Designing a minibinder against BA75_00955T0

The target is BA75_00955T0, from Komagataella.

Target sequence: MSKRSNDVEDPPLKRKKVEKSSSYTLYVKNINDKLKPHQLEQQLYYLFSVYGDVVAINCPPKMRGQAFISLSDSNDTIVARNKLQNRVIFGKKLIIEFAKNNSKKIEDSF

Starting binder sequence: MIRRYRRRRDRGRENIELIRGFLDFRDEIIEELRRQGASEEEIEETRRFFEELLDAMIDKFVRQQ

Folding the sequences together gives this model.
Amino acid sequence: MSKRSNDVEDPPLKRKKVEKSSSYTLYVKNINDKLKPHQLEQQLYYLFSVYGDVVAINCPPKMRGQAFISLSDSNDTIVARNKLQNRVIFGKKLIIEFAKNNSKKIEDSF
Amino acid sequence: MIRRYRRRRDRGRENIELIRGFLDFRDEIIEELRRQGASEEEIEETRRFFEELLDAMIDKFVRQQ
């Protein structure tokens, strides 16, 4: 069974609940796309499962070599990005960004 | 395409299955690299990367005990 006592660690240090939608989603680019889409998803799942519980993987068909990977804890996204950035997979370096800039909803700021 | 994953509740069984699937995936990827003509250096680097990943995965599972 999972432990619940860890929920003390939470996003709402609230005072800062940083408005930048600090993200549990990583935007991963430069993924070798020679594998079939299902294999790419499996590759990403195993790779990121080392760093946290993977909640979702989005591989948009029109964004080849790119994926969005959501973990259950935003601290895990930080560790994953630091450990995996520029790692060479299939001859191509992974480029990883925090997705708050790329998946942020349309704000009222227009 | 979005794939969603459930939080795991039966950790022991799921960890074993995850490791088995990872090892099968590793073998598939190494075979694919050879089929694509990857150099021995690329293959060895990839094996070493999978070894690091496996060690980290096992370490994580042990810490969750």

All the structures and outcomes here are computer predictions, and none comes from a laboratory measurement.

We begin with Y5L+I29F, which is a poorer predicted binder than its parent, the starting design. In the parent, Y5 sits in the binder's opening loop, hydrogen bonds to the target's E41, lies against Y45 and the stretch from V54 to I57, and pairs its backbone with V55. The binder's I29, in helix 1, touches the target's L35 and F90. The candidate cannot be placed reliably, so we can only infer that losing the ring at 5, adding bulk at 29, or both, spoils the fit.

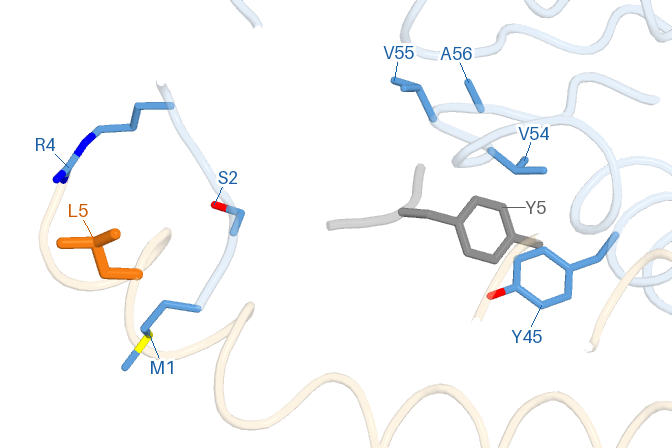
Y5L overlaid on the parent's pose near the target's Y45 and V54 to A56, with the old side chain gray, the new one orange and target residues blue. In every panel, a dashed line is a polar contact in that particular model; some don't hold up in repeat predictions, and the text doesn't count them.

L18N+L53Q comes out behind in the prediction. The parent's L18, in helix 1, rests on the target's Y45 and Y46, and its L53, in helix 2, on L47 and V50. Both replacements put a polar amide against a largely hydrophobic surface. That plausibly explains why no dependable pose emerges, though we cannot divide the blame.

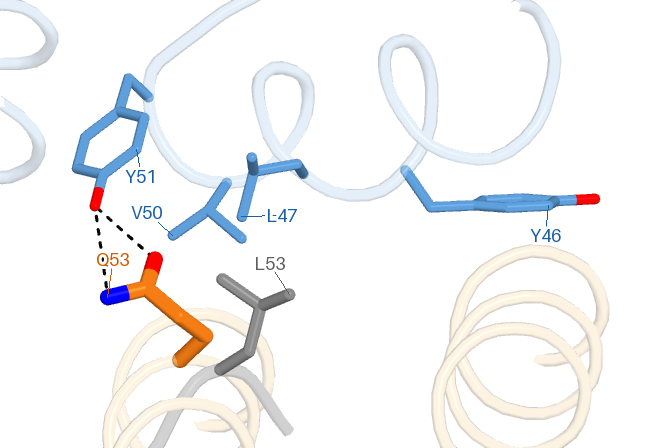
L53Q beside the target's Y46, L47, V50 and Y51.

With R3I+R8M, the candidate is level with the parent by the score, and we keep the parent. Both loop arginines give up salt bridges, R3 to the target's E41 and R8 to D53. Isoleucine still touches E41 and keeps the backbone hydrogen bond to I57, while methionine finds the target's Y45. The salt bridges appear dispensable, at least when nonpolar contacts stand in for them.

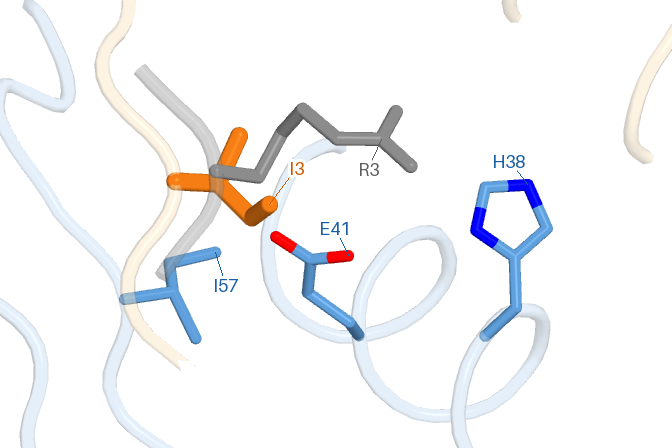
R3I with the target's H38, E41 and I57.

M1F also comes out about even in the prediction and is set aside. The binder's first residue keeps its backbone hydrogen bond to the target's C59, and the new ring lies against P37, E41 and C59. Meanwhile the binder's K60 loses a hydrogen bond to the target's S49. Extra contact at this tip brings no net gain.

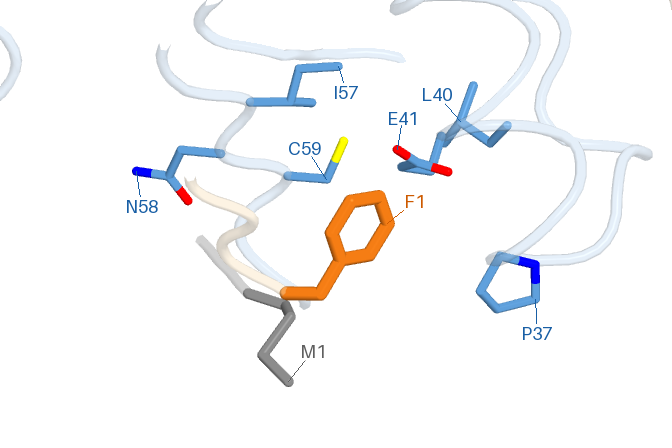
M1F among the target's P37, E41 and C59.

Y5F+G21Y is far inferior by the score. Phenylalanine keeps the ring at binder position 5 but lacks the hydroxyl for bonding to the target's E41. In helix 1, G21 only grazes the target's Y46, and a tyrosine there may simply have no room. Without a trustworthy pose, we cannot tell the missing hydroxyl's effect from that of crowding.

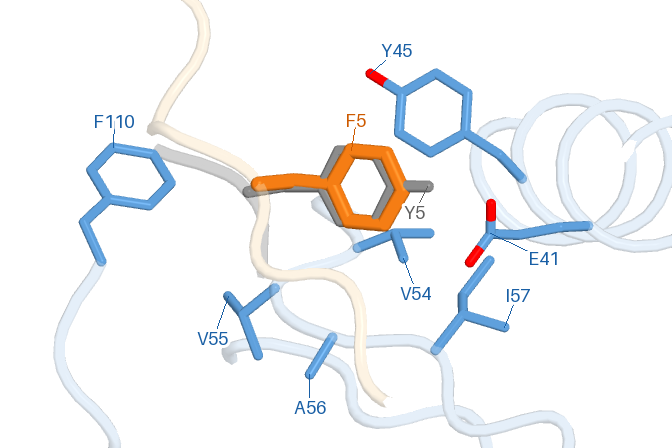
Y5F near the target's E41, Y45 and V54 to I57.

Next, R3M+L53D is a poorer predicted binder, and its position on the target is uncertain. Methionine cannot make R3's salt bridge to the target's E41, but we have already seen that bridge lost without harm. Suspicion therefore leans toward the aspartate, which brings a charge to where leucine meets the target's L47 and V50.

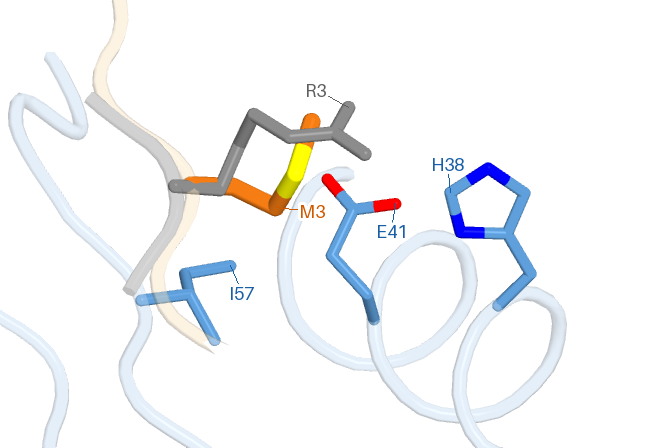
R3M beside the target's H38, E41 and I57.

For F22P+F25Y, the prediction puts the candidate behind the parent. In helix 1, F22 leans on the target's Y46, and F25 on Q42, Q43 and Y46. Proline removes a ring along with a backbone hydrogen that the helix needs, and tyrosine adds a hydroxyl to the contact face. A distorted helix is a reasonable guess, but there is no reliable pose to check.

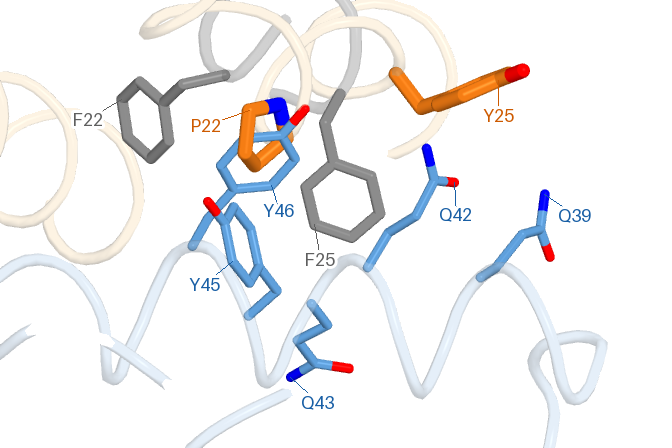
F22P+F25Y overlaid on the parent's pose, near the target's Q42, Q43, Y45 and Y46.

F49V is about as good a predicted binder as the parent, which stays. In helix 2, F49 reaches the target's L47, R87 and I89, whereas valine reaches only R87. A large ring seems unnecessary at this position.

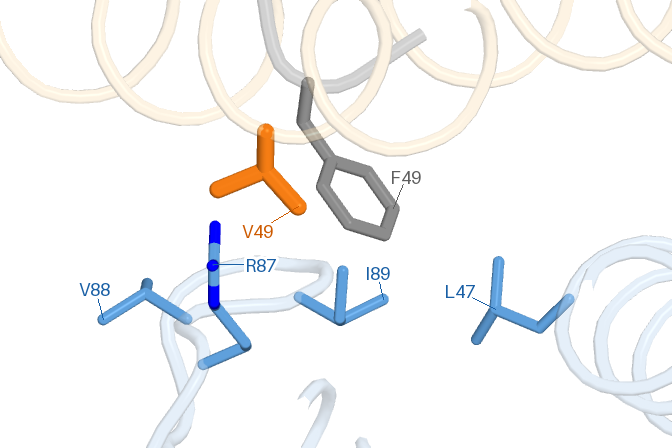
F49V facing the target's L47, R87 and I89.

R3Y+R11Y is inferior by the score and yields no convincing pose. The binder's R3 exchanges its charge, which pairs with the target's E41, for a bulky ring. Its R11, in helix 1, has no stable target contact to lose. The contacts do not explain this result well.

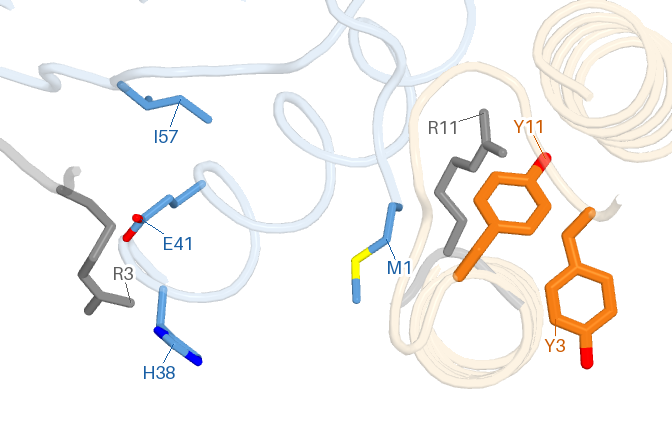
R3Y+R11Y overlaid on the parent's pose, with the target's H38, E41 and I57.

I2P+K60R comes out far ahead in the prediction and becomes the parent. Proline touches the target's N58, just as isoleucine does, and may stiffen the opening loop. In helix 2, lysine hydrogen bonds to the backbone of the target's S49 and G52. Arginine keeps the S49 bond, lies along Y51 and G52, and forms a salt bridge with D53. Its broad, charged tip suits a turn that offers both backbone oxygens and an acid.

Helix 1 adjusts as well: F22 gains the target's V50, F25 gains L47, and E28 moves its hydrogen bond from Q39 to Q43. The binder's M1 lets go of the target's C59. The arginine is the more visible explanation, but neither replacement is tested alone.

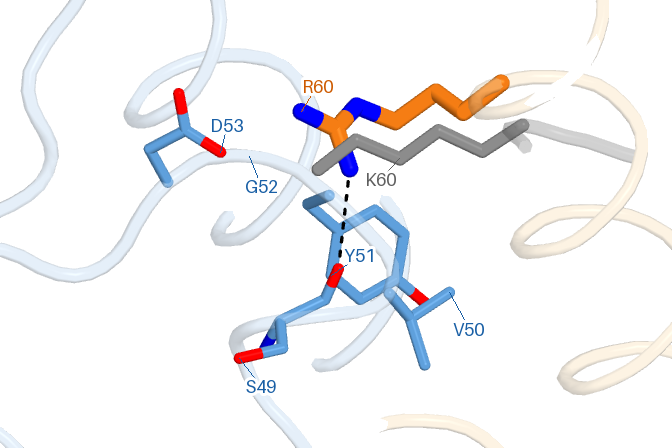
K60R alongside the target's S49 to D53.

E14H is a better predicted binder, and we carry it forward. Glutamate and histidine alike only brush the target's Y45 from helix 1. The gain belongs to this replacement, yet the contacts do not show why. Removing a negative charge may play a part.

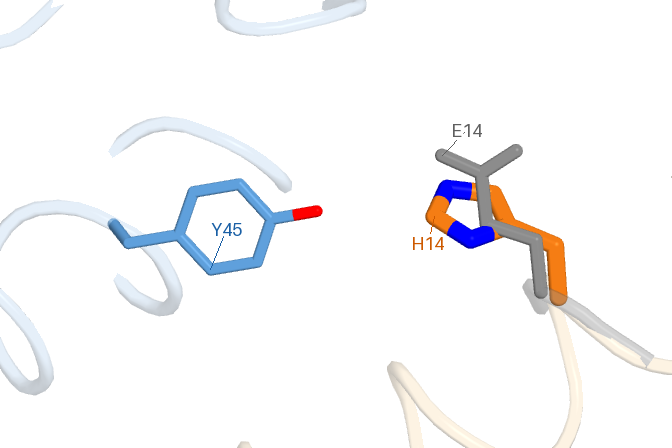
E14H next to the target's Y45.

I29G falls behind the new parent in the prediction. Isoleucine rests against the target's F90, which glycine scarcely reaches. The binder's F25 and E32 pick up contacts with the target's I89 and F90 respectively, but F25 loses Y46 and E28 loses its bond to Q43. Glycine probably costs both hydrophobic cover and helix stability.

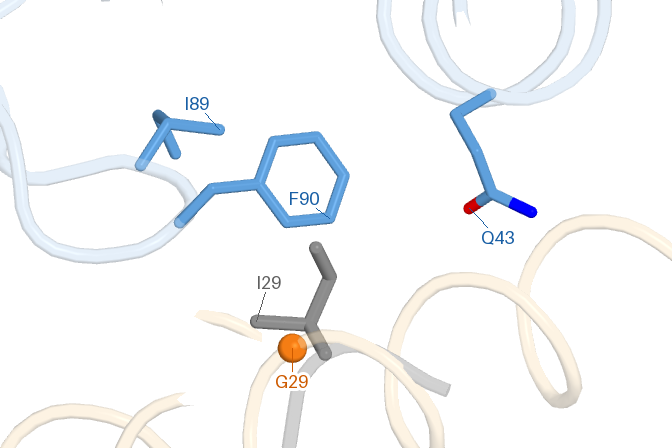
I29G near the target's Q43, I89 and F90.

F49Y+R60M is a much poorer predicted binder. The parent's R60 hydrogen bonds to the backbone of the target's S49 and V50 and pairs with D53, while methionine merely touches V50. At binder position 49, tyrosine meets the target's I89 and F90 in place of L84, R87 and I89. The whole binder shifts, with F22 leaving V50 and F25 leaving L47 and F90. Losing arginine's polar anchor is a likely cause, though the tyrosine may contribute.

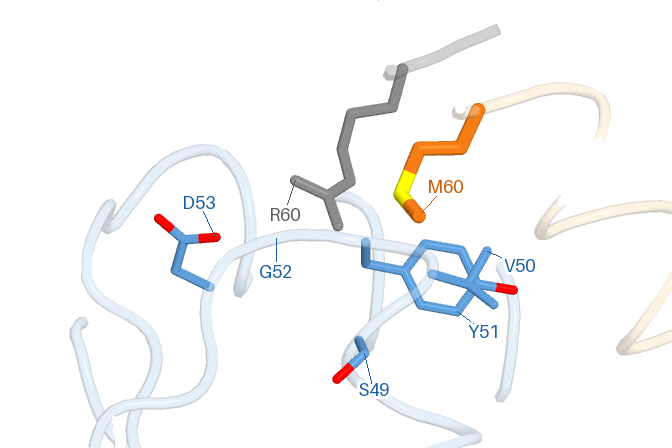
R60M beside the target's S49 to D53.

The score finds little to choose between R4Y+F25M and the parent, so the parent remains. In the binder's loop, tyrosine touches the target's A56 as arginine does. Methionine at 25 holds on to the target's Q43, Y46 and L47 but misses F90, while the binder's I29 gains Q43 and I89. A flexible hydrophobic side chain can apparently do much of the ring's work. R60 also loses its salt bridge to the target's D53, which suggests that its value goes beyond that bridge.

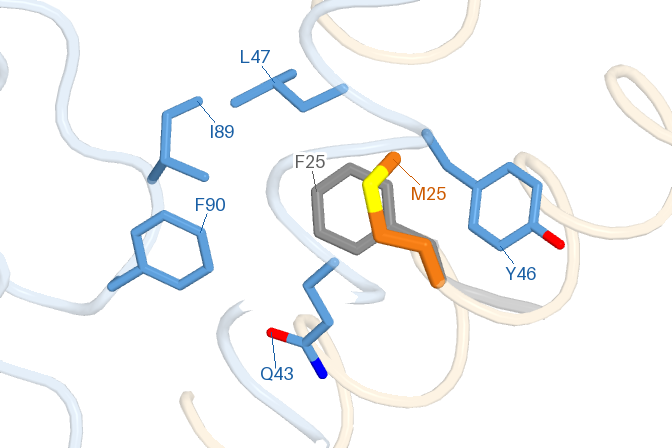
F25M among the target's Q43, Y46, L47, I89 and F90.

P2F+R60A comes out far behind in the prediction. Phenylalanine keeps the loop's contact with the target's N58 and adds A56, and the binder's M1 regains its backbone bond to C59. Alanine, however, is too short to hold any part of the target's S49 to D53 turn. This again points toward R60, although the proline is lost at the same time.

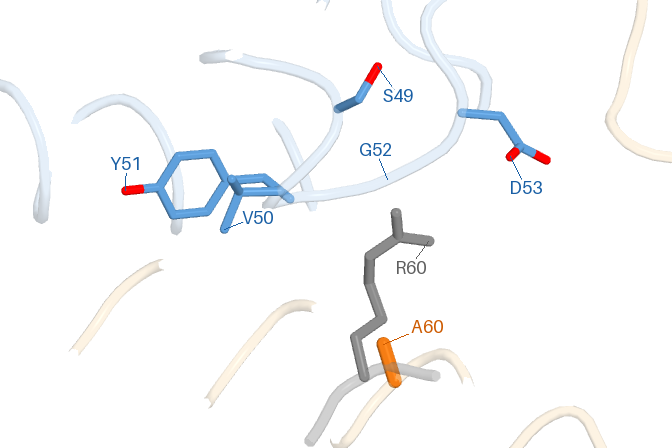
R60A opposite the target's S49 to D53.

L53Y is far inferior to the parent by the score. Leucine here fits against the target's V50 and Y51, and with tyrosine the complex has no dependable pose. This time position 53 changes alone. Taken with the glutamine and aspartate candidates, the result suggests a snug, nonpolar space that accepts neither a polar group nor a large ring.

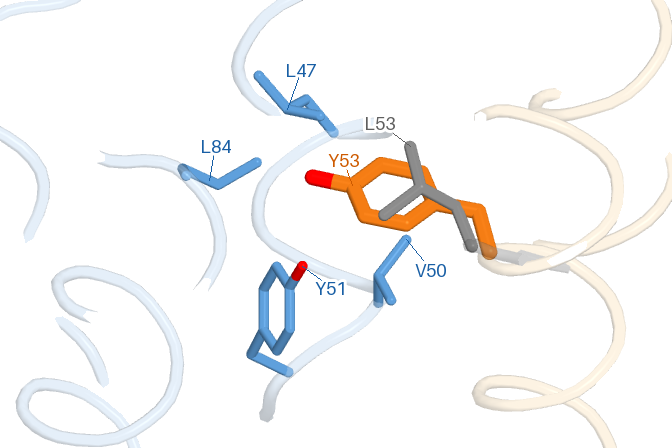
L53Y overlaid on the parent's pose, near the target's L47, V50, Y51 and L84.

T46K+F49L is superior by the score and becomes the parent. In helix 2, threonine has no lasting target contact, but the longer lysine reaches the backbone of the target's V88 and hydrogen bonds to it. Leucine at 49 keeps I89 and gives up L84 and R87. Since valine at 49 was neutral in an earlier parent, the new bond is an appealing explanation, but the gain belongs to the pair.

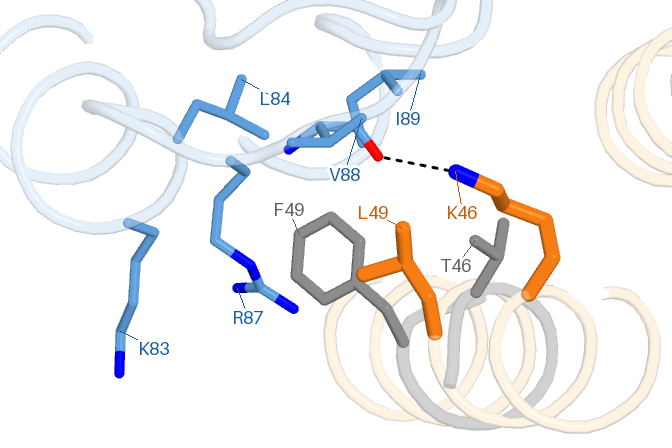
T46K+F49L beside the target's L84, R87, V88 and I89.

A56D ties with this parent in the prediction and is not kept. In helix 2, alanine only skims the target's V50. Aspartate lies against Y51, hydrogen bonds to it and forms a salt bridge with K83. Perhaps the cost of taking a charged group away from water cancels what those bonds offer.

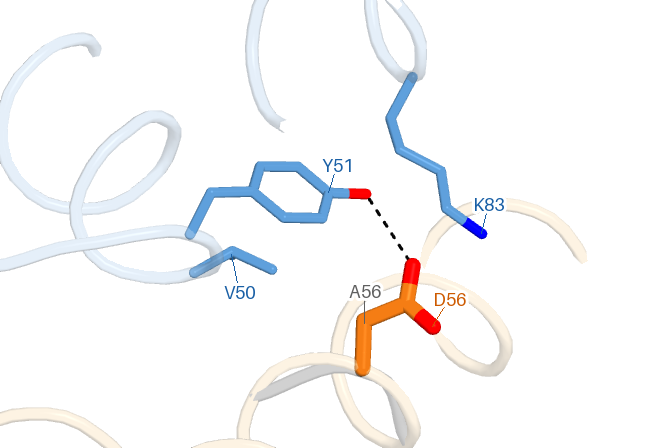
A56D with the target's V50, Y51 and K83.

Y5M+F25H is a far poorer predicted binder. Methionine at 5 keeps none of tyrosine's contacts, not even the backbone pairing with the target's V55. Histidine at 25 stays near the target's Q42, Q43 and Y46 but loses the hydrophobic L47, I89 and F90. The binder moves, and its F22 and I29 slip off V50 and F90. Two broad contact patches suffer together, so either replacement could be responsible.

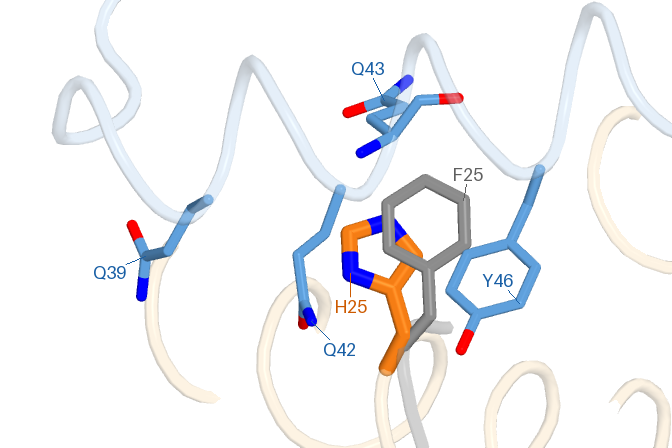
F25H, with the parent overlaid on the new pose, near the target's Q39, Q42, Q43 and Y46.

The best design overall is the T46K+F49L candidate, which carries I2P+E14H+T46K+F49L+K60R relative to the start. It comes out far ahead of the starting design in the prediction, and its interface is modelled with confidence.

Final binder sequence: MPRRYRRRRDRGRHNIELIRGFLDFRDEIIEELRRQGASEEEIEEKRRLFEELLDAMIDRFVRQQ

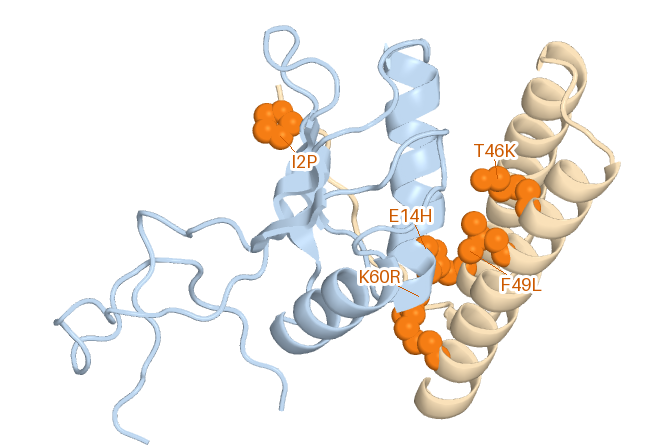
The whole final complex, with the target pale blue, the binder pale orange and the side chains that differ from the start as orange spheres.

So what does this target want? The predictions favor an opening loop that pairs its backbone, at binder positions 3 and 5, with the target's I57 and V55. They favor tyrosine at 5, spread over the target's Y45 and V54 to I57, though every replacement there came with a second change. They also favor a hydrophobic helical face: L18, F22, F25 and I29 cover the target's Y45, Y46, L47, V50, I89 and F90, while L49 meets I89 and M57 meets S49 and V50. Methionine seems acceptable at 25, and a smaller aliphatic side chain is enough at 49.

Around that face, the predictions favor long, positive side chains that reach the target's backbone, with R60 at the S49 to D53 turn and K46 at V88. The binder's E28 and E52 add polar links to the target's Q43 and R87. Proline at 2 arrives together with R60, and histidine at 14 helps for reasons the contacts leave open.

The predictions argue against replacing leucine at 53 with anything polar or bulky, and against glycine at 29. With less certainty, since the changes were paired, they disfavor losing R60, putting proline or polar groups on the hydrophobic face of helix 1, and adding a large ring at 21. Extra contacts at positions 1 and 56 bring no predicted gain.